User: The target is endoribonuclease YbeY from Dictyoglomus.

Target sequence: MSVNIFDLYGCFDKKEEDRVKNFVKEVFKKEGFLPNKYDISVVLVDDEKIRELNSKYRGKDTPTDVLSFSLGKDPKGRIVGEIYISIDTAKIQAKENNKTLIDEVAFLTLHGLLHILGYDHENDEEYEKMEKETKKLISLWR

Starting minibinder: MKLEEMIEEFKNGGVAGQIALMLYEKFKNESREEKDKLFAQLEEAVKETKDVVDRFRAQRALNLLKKWLN

This is the structural model for those sequences.
């Protein structure tokens, strides 16, 4: 499948997972990619696990809300990536922003997707490009 | 990296995707019999992976590798 959701905490039912899957597909479609051109996994983890990943692969011993890993292009030219979202942090941020959990997960998924697609925020110009794309693409979340 | 090491590292879900790419390059020109032996070894490694997240990532990587070596 082109998009996989791994909800280890049972936070979402099948319909909610399908909404997130469809959002990812719409983002790729807007960016010009058909489903056979990507393979994305979204994995919901706790703060302890995402801290472990952050420490091991980014040298930062702290939790974060989202981590993404890109394999670049696979042997068939597909974009392959993994997006890890801390459900613990997502719950807190959803409450703080008066959003539902699934709205926050969709937002964090989009941020992970933009990193996989090559956006970054290392400087002000890249930050502004990423914010512009976020604003444009989040409207696809319904 | 030797094959045995790659199979053991496959259990570390954080690198399983990278290992799958290395195994693709190593096995892309091998026989179906050799590819099937590899898949059986990786299936065992995935079953032996204790951490739920690591096992999940390893299974995904195995599925990708099977698609690539089809």
């Amino acid at each position: 499948m082109s998009v996989n959701i791994f909800d280890l905490y049972g936070c979402f039912d099948k319909k909610e997972e399908d909404r997130v899957k469809n959002f990812v597909k719409e983002v790729f479609k807007k960016e010009g990619f058909l489903p056979n051109k990507y393979d994305i996994s979204v994995v919901l983890v706790d703060d302890e696990k995402i801290r472990e990943l952050n420490s091991k692969y980014r040298g930062k011993d702290t939790p974060t809300d989202v981590l993404s890993f890109s394999l670049g292009k696979d042997p068939k030219g597909r974009i392959v990536g993994e997006i890890y979202i801390s459900i613990d942090t997502a719950k807190i941020q959803a409450k703080e922003n008066n959003k539902t959990l699934i709205d926050e997960v969709a937002f964090l998924t989009l941020h992970g997707l933009l990193h996989i697609l090559g956006y970054d925020h290392e400087n002000d110009e890249e930050y502004e490009k990423m914010e512009k794309e976020t604003k444009k693409l989040i409207s696809l979340w319904r | 990296m030797k094959l045995e090491e790659m199979i053991e590292e496959f259990k570390n879900g954080g690198v399983a995707g990278q290992i799958a790419l290395m195994l693709y390059e190593k096995f892309k020109n091998e026989s179906r019999e050799e590819k099937d032996k590899l898949f059986a070894q990786l299936e065992e490694a995935v079953k032996e992976t204790k951490d739920v997240v690591d096992r999940f990532r390893a299974q995904r990587a195995l599925n990708l590798l099977k698609k690539w070596l089809n």

Reply: All structures and outcomes here are computed predictions, and real binding may differ.

User: What does phenylalanine in place of the binder's Gly17 do?

Reply: It is predicted to be highly beneficial. Glycine only grazes target Leu71, whereas the ring rests against Leu71, Asp74 and Val80, probably filling a largely hydrophobic gap. Binder Arg57 also trades packing on target Tyr84 for a hydrogen bond to Tyr57. This mutant becomes the working design.

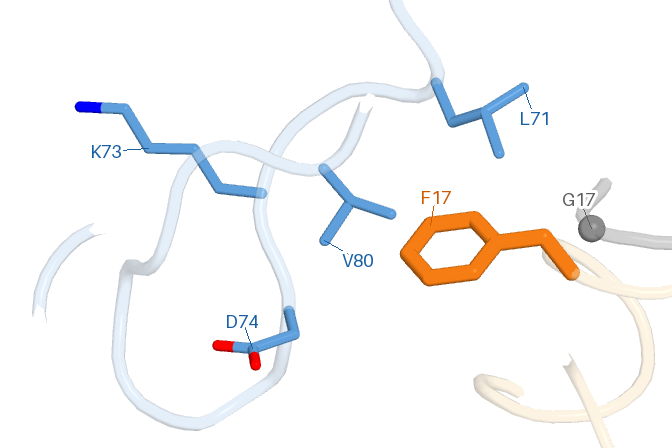
Phenylalanine (orange) in place of Gly17 (gray), with target Leu71, Asp74 and Val80 in blue. In every panel, a dashed line is a polar contact in that particular model; the text counts only contacts that most of the models share.

User: And glutamate in place of Leu21, with isoleucine in place of Val52?

Reply: The pair is predicted to be harmful. Ile52 reaches target Leu8, but Glu21 loses leucine's packing against target Pro75. That loss may outweigh the gain, though neither substitution is tested alone.

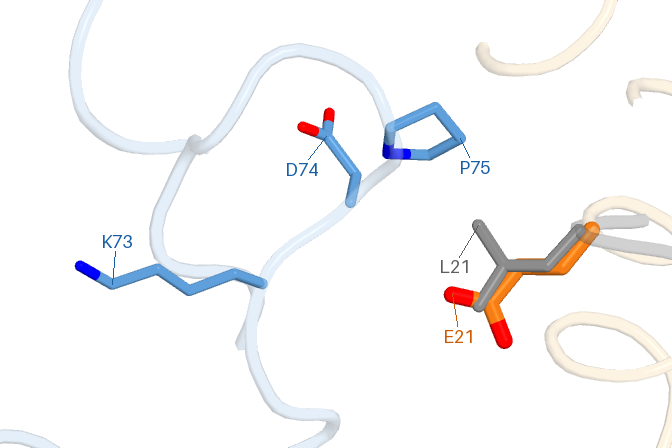
Glutamate in place of Leu21, near target Lys73, Asp74 and Pro75.

User: Glutamate in place of Val53?

Reply: This is predicted to be severely deleterious. Valine, on helix 4, sits against target Lys49 and Tyr84. The mutant cannot be placed reliably, so a need for a compact nonpolar residue is only an inference.

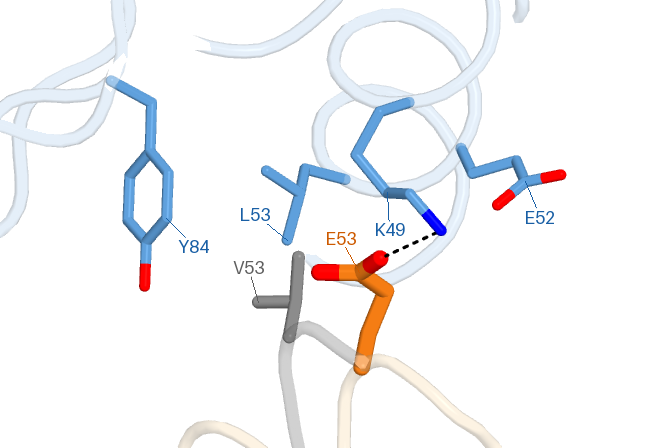
Glutamate in place of Val53, with target Lys49, Glu52 and Tyr84.

User: What about asparagine in place of Asp51 and arginine in place of Phe56?

Reply: Together they are predicted to be very harmful. Asn51 gives up the salt bridge to target Lys49. Arg56 keeps target Phe6 and swaps Val43 for Leu8, bringing charge onto a hydrophobic patch. Either could be responsible.

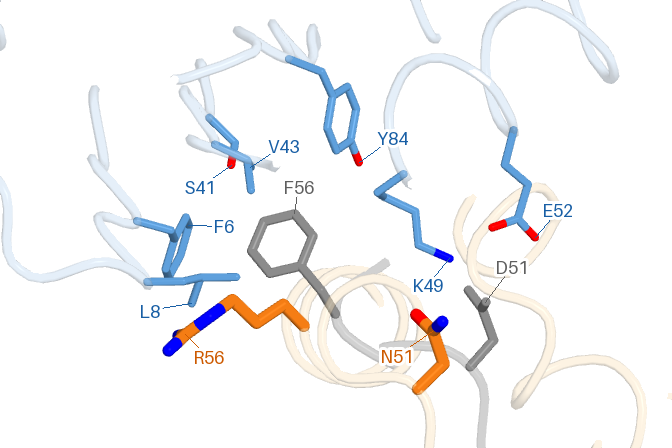
Asparagine and arginine in place of Asp51 and Phe56, with target Phe6, Leu8 and Lys49.

User: Glutamate in place of Phe17, plus phenylalanine in place of Arg57?

Reply: The combination is predicted to be strongly deleterious. No dependable binding arrangement emerges. Removing both the ring on target Leu71 and Val80 and the salt bridge to target Glu82 is a plausible cause.

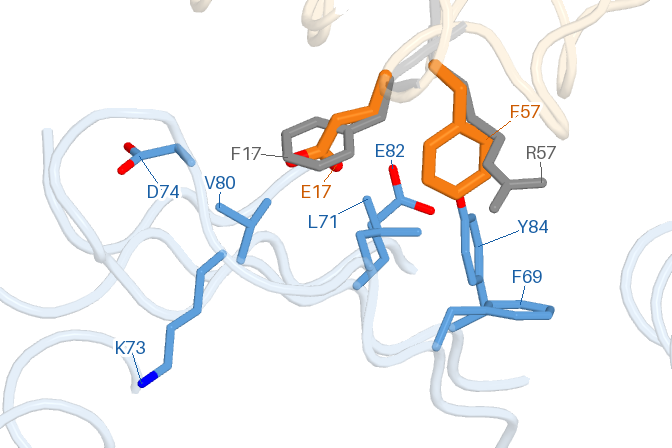
Glutamate and phenylalanine in place of Phe17 and Arg57, overlaid on the earlier pose, with target Leu71, Val80 and Glu82.

User: Arginine in place of Val52, with alanine in place of Arg57?

Reply: This mutant is predicted to be harmful. Arg52 adds a hydrogen bond to the backbone of target Leu8, but Ala57 loses the links to target Tyr57 and Glu82. New contacts elsewhere apparently fail to compensate.

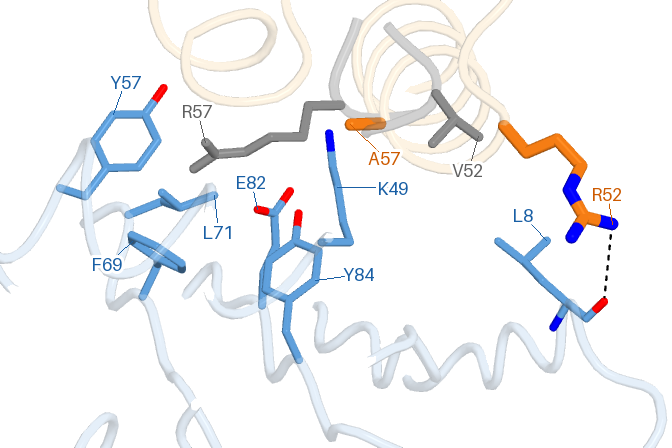
Arginine and alanine in place of Val52 and Arg57, with target Leu8, Tyr57 and Glu82.

User: How do histidine in place of Phe17 and leucine in place of Val52 fare?

Reply: They are predicted to be deleterious. His17 keeps target Leu71 and Val80 but loses Asp74, while Leu52 only brushes target Leu8. A smaller, more polar ring may suit its site less, though its effect is not isolated.

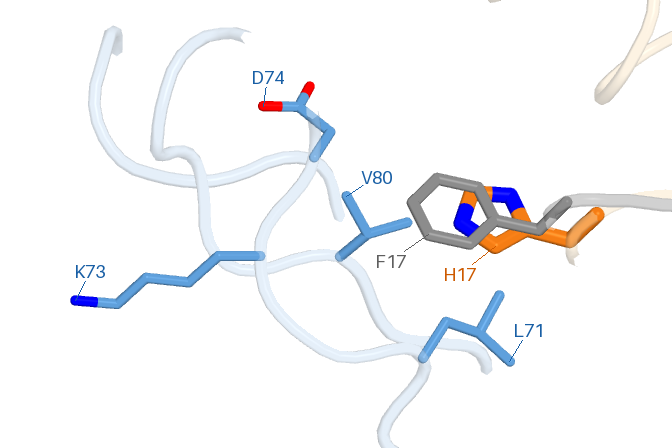
Histidine in place of Phe17, with target Leu71, Asp74 and Val80.

User: Histidine in place of Trp68?

Reply: It is predicted to be neutral. Histidine preserves the hydrogen bond to target Asp74 and the packing on Pro75, and leans on Lys76 instead of Asp74. The smaller ring seems sufficient, but the working design keeps tryptophan.

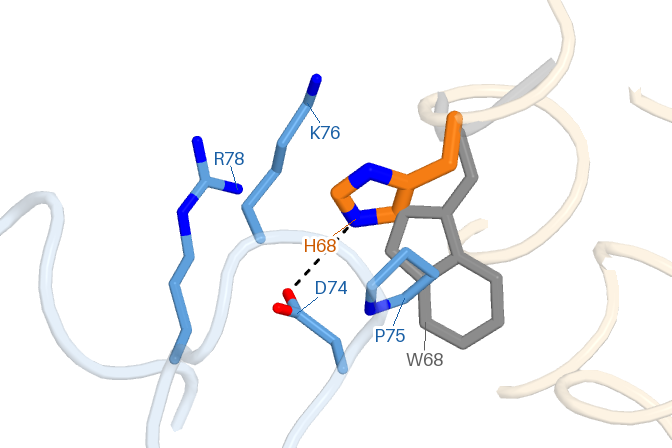
Histidine in place of Trp68, beside target Asp74, Pro75 and Lys76.

User: Tryptophan in place of Asp54?

Reply: That is predicted to be harmful. Aspartate hardly meets target Lys56, while tryptophan packs against target Leu53. The added contact does not explain the result.

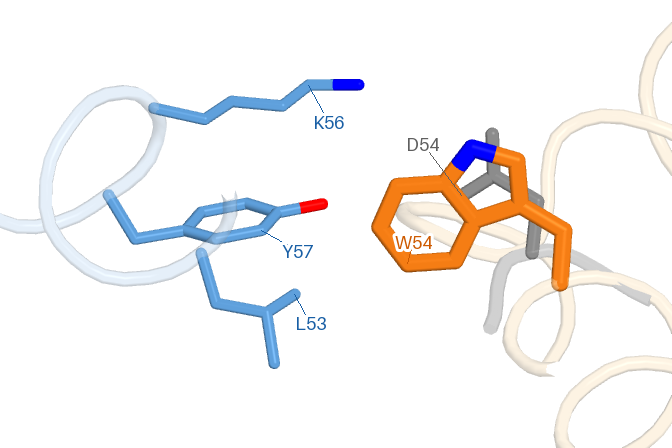
Tryptophan in place of Asp54, with target Leu53, Lys56 and Tyr57.

User: What happens with aspartate in place of Lys67?

Reply: The substitution is predicted to be helpful. Lysine sits near the similarly charged target Arg78. Aspartate forms salt bridges with both Arg78 and Lys76, so repulsion probably turns into attraction. Asp67 joins Phe17 in the working design.

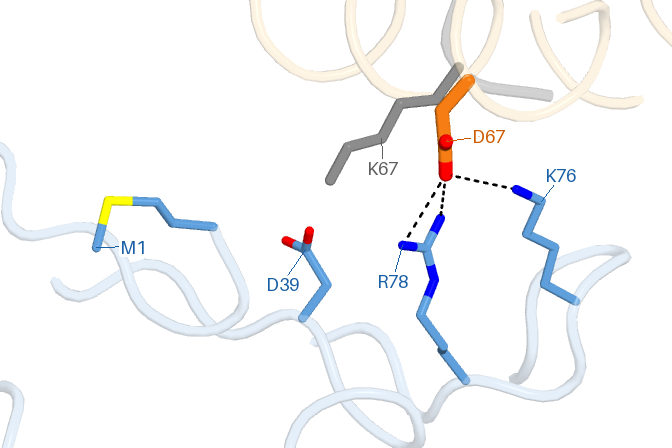
Aspartate in place of Lys67, with target Lys76 and Arg78.

User: Valine in place of Phe56?

Reply: It is predicted to be harmless, with no gain. Valine retains target Phe6 and Val43 and exchanges Ser41 for Leu8, suggesting this patch needs no aromatic ring. The working design is unchanged.

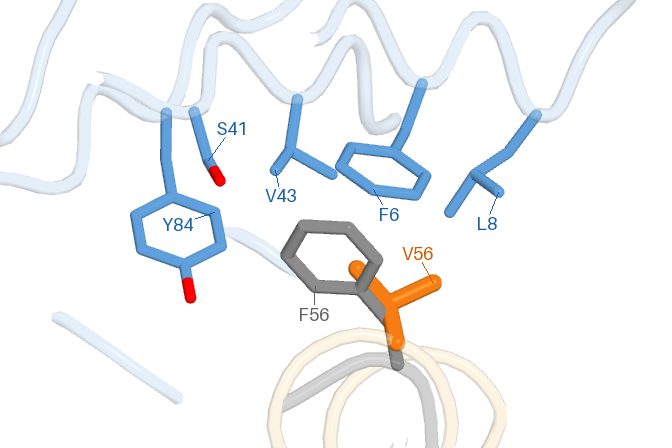
Valine in place of Phe56, near target Phe6, Leu8 and Val43.

User: And valine in place of Phe56 together with isoleucine in place of Arg60?

Reply: This pairing is predicted to be beneficial. Arg60's hydrogen bonds and its salt bridges to target Asp39 and Glu82 give way to isoleucine packing on Phe6, Ser41 and Glu82. Since valine alone is neutral, Ile60 likely supplies the gain, at least beside Val56. Perhaps arginine's polar bonds do not repay the cost of shedding water. Both enter the working design.

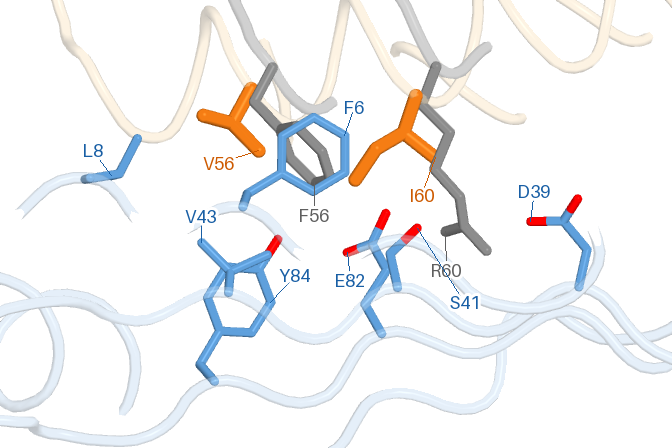
Valine and isoleucine in place of Phe56 and Arg60, with target Phe6, Ser41 and Glu82.

User: Phenylalanine in place of Arg57, by itself?

Reply: It is predicted to be very harmful. The ring lies against target Lys49, Leu53 and Tyr84, and the binder shifts. Arginine's salt bridge to target Glu82 and hydrogen bonds to Tyr57 and Tyr84 disappear, and packing seems a poor replacement.

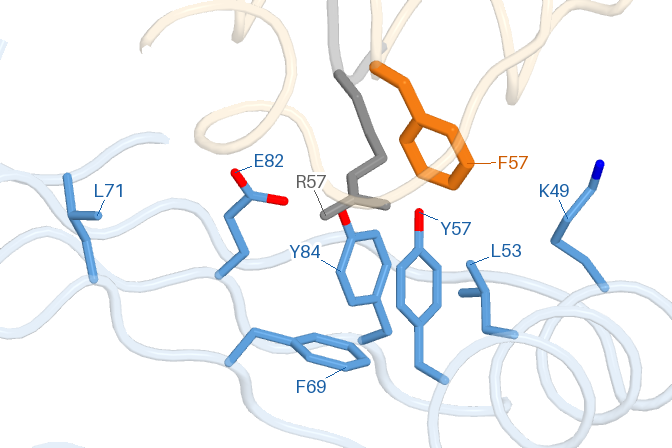
Phenylalanine in place of Arg57, with target Leu53, Glu82 and Tyr84.

User: Serine in place of Tyr24 and leucine in place of Val56?

Reply: Jointly, they are predicted to be highly deleterious. Ser24 scarcely reaches target Pro75, where tyrosine packs, and Leu56 keeps target Phe6 and Val43 but loses Leu8. Binder Ile60 also slips off target Ser41 and Glu82. The two substitutions' effects cannot be separated.

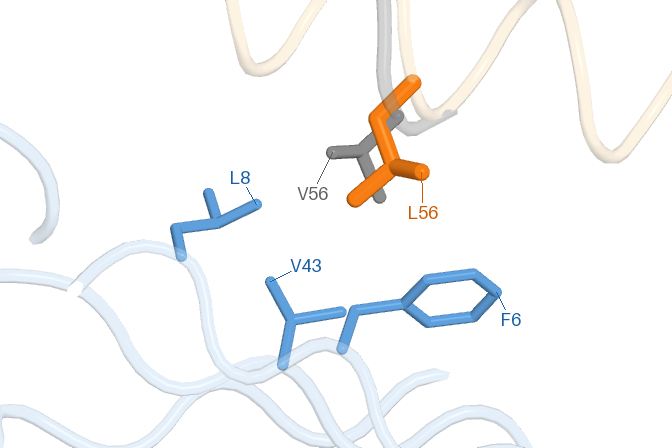
Leucine in place of Val56, with target Phe6, Leu8 and Val43.

User: Arginine in place of Asp67?

Reply: This reversal is predicted to be severely harmful. Arginine finds target Asp39 and several backbone hydrogen bonds, but forfeits the salt bridges to Lys76 and Arg78. Returning positive charge to that basic patch probably adds to the cost.

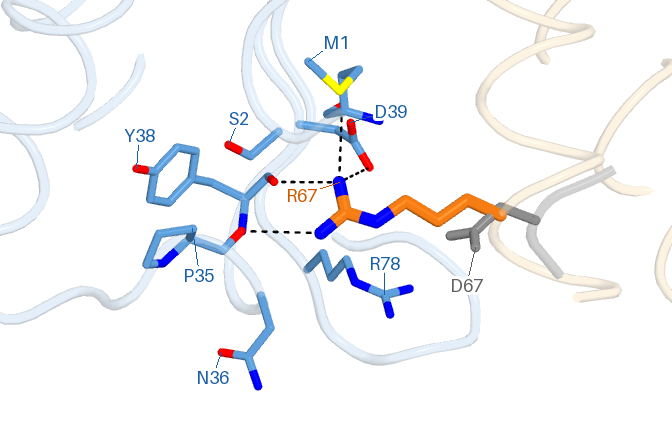
Arginine in place of Asp67, with target Asp39 and Arg78.

User: What about isoleucine in place of Gly14?

Reply: It is predicted to be deleterious. This loop glycine only skims target Tyr57, while isoleucine packs against Lys56 and Tyr57. The contacts offer no explanation, though the loop may need glycine's backbone freedom.

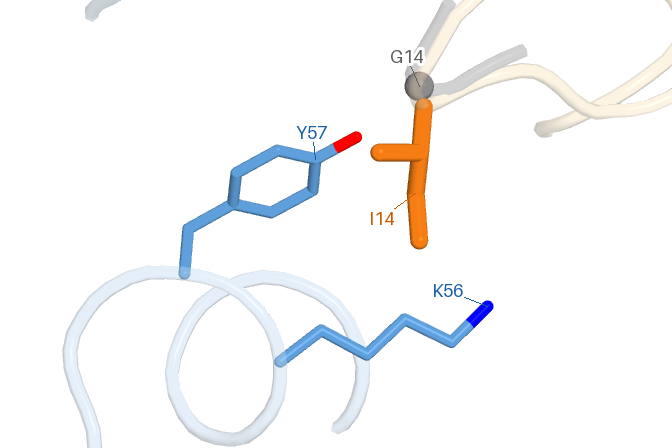
Isoleucine in place of Gly14, beside target Lys56 and Tyr57.

User: Glutamate in place of Asp67?

Reply: The change is predicted to be neutral. Glutamate loses target Lys76 and approaches the acidic Asp39, but keeps the Arg78 salt bridge and hydrogen bonds to the backbone of Met1. Negative charge seems to matter more than length. Asp67 stays.

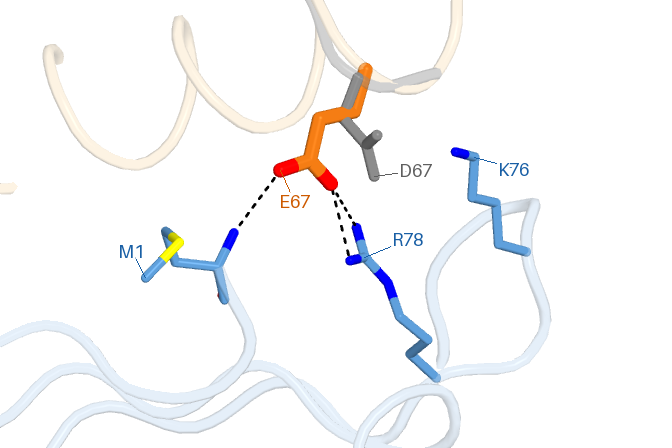
Glutamate in place of Asp67, with target Met1, Lys76 and Arg78.

User: Tryptophan in place of Arg57?

Reply: That mutant is predicted to be strongly deleterious. Tryptophan contacts target Leu53, Tyr57 and Tyr84 and still hydrogen bonds to Tyr84. The missing Glu82 salt bridge and Tyr57 hydrogen bond are the likely causes, as with phenylalanine.

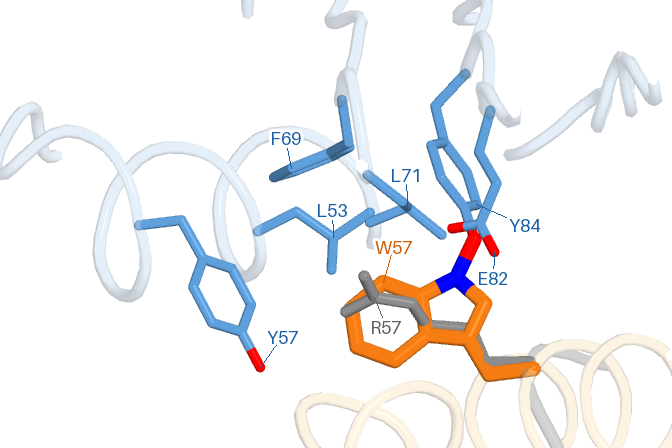
Tryptophan in place of Arg57, with target Tyr57, Glu82 and Tyr84.

User: Which design ranks best, and what does this target want?

Reply: The best carries Phe17, Val56, Ile60 and Asp67, together predicted to be highly beneficial relative to the start.

Its sequence: MKLEEMIEEFKNGGVAFQIALMLYEKFKNESREEKDKLFAQLEEAVKETKDVVDRVRAQIALNLLKDWLN

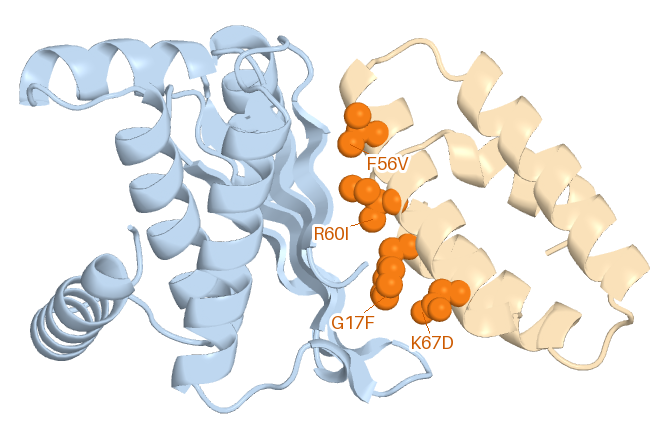
The final complex, with the target pale blue, the binder pale orange and side chains that differ from the start as orange spheres.

The predictions favor a hydrophobic ring at binder position 17, against target Leu71 and Val80, with Leu21 and Tyr24 further along helix 2 covering target Pro75. On helix 4, they favor nonpolar side chains: valine at 53 against target Lys49 and Leu53, valine or phenylalanine at 56 over target Phe6 and Val43, and isoleucine at 60, tested only alongside Val56.

Charge is favored at specific sites: arginine at 57 for target Glu82, Tyr57 and Tyr84, and either acidic residue at 67 for target Arg78. Position 68 accepts tryptophan or histidine, each hydrogen bonding to target Asp74. The predictions argue against aromatics at 57, positive charge at 67, glutamate at 53, isoleucine at 14 and tryptophan at 54, even where these add contacts.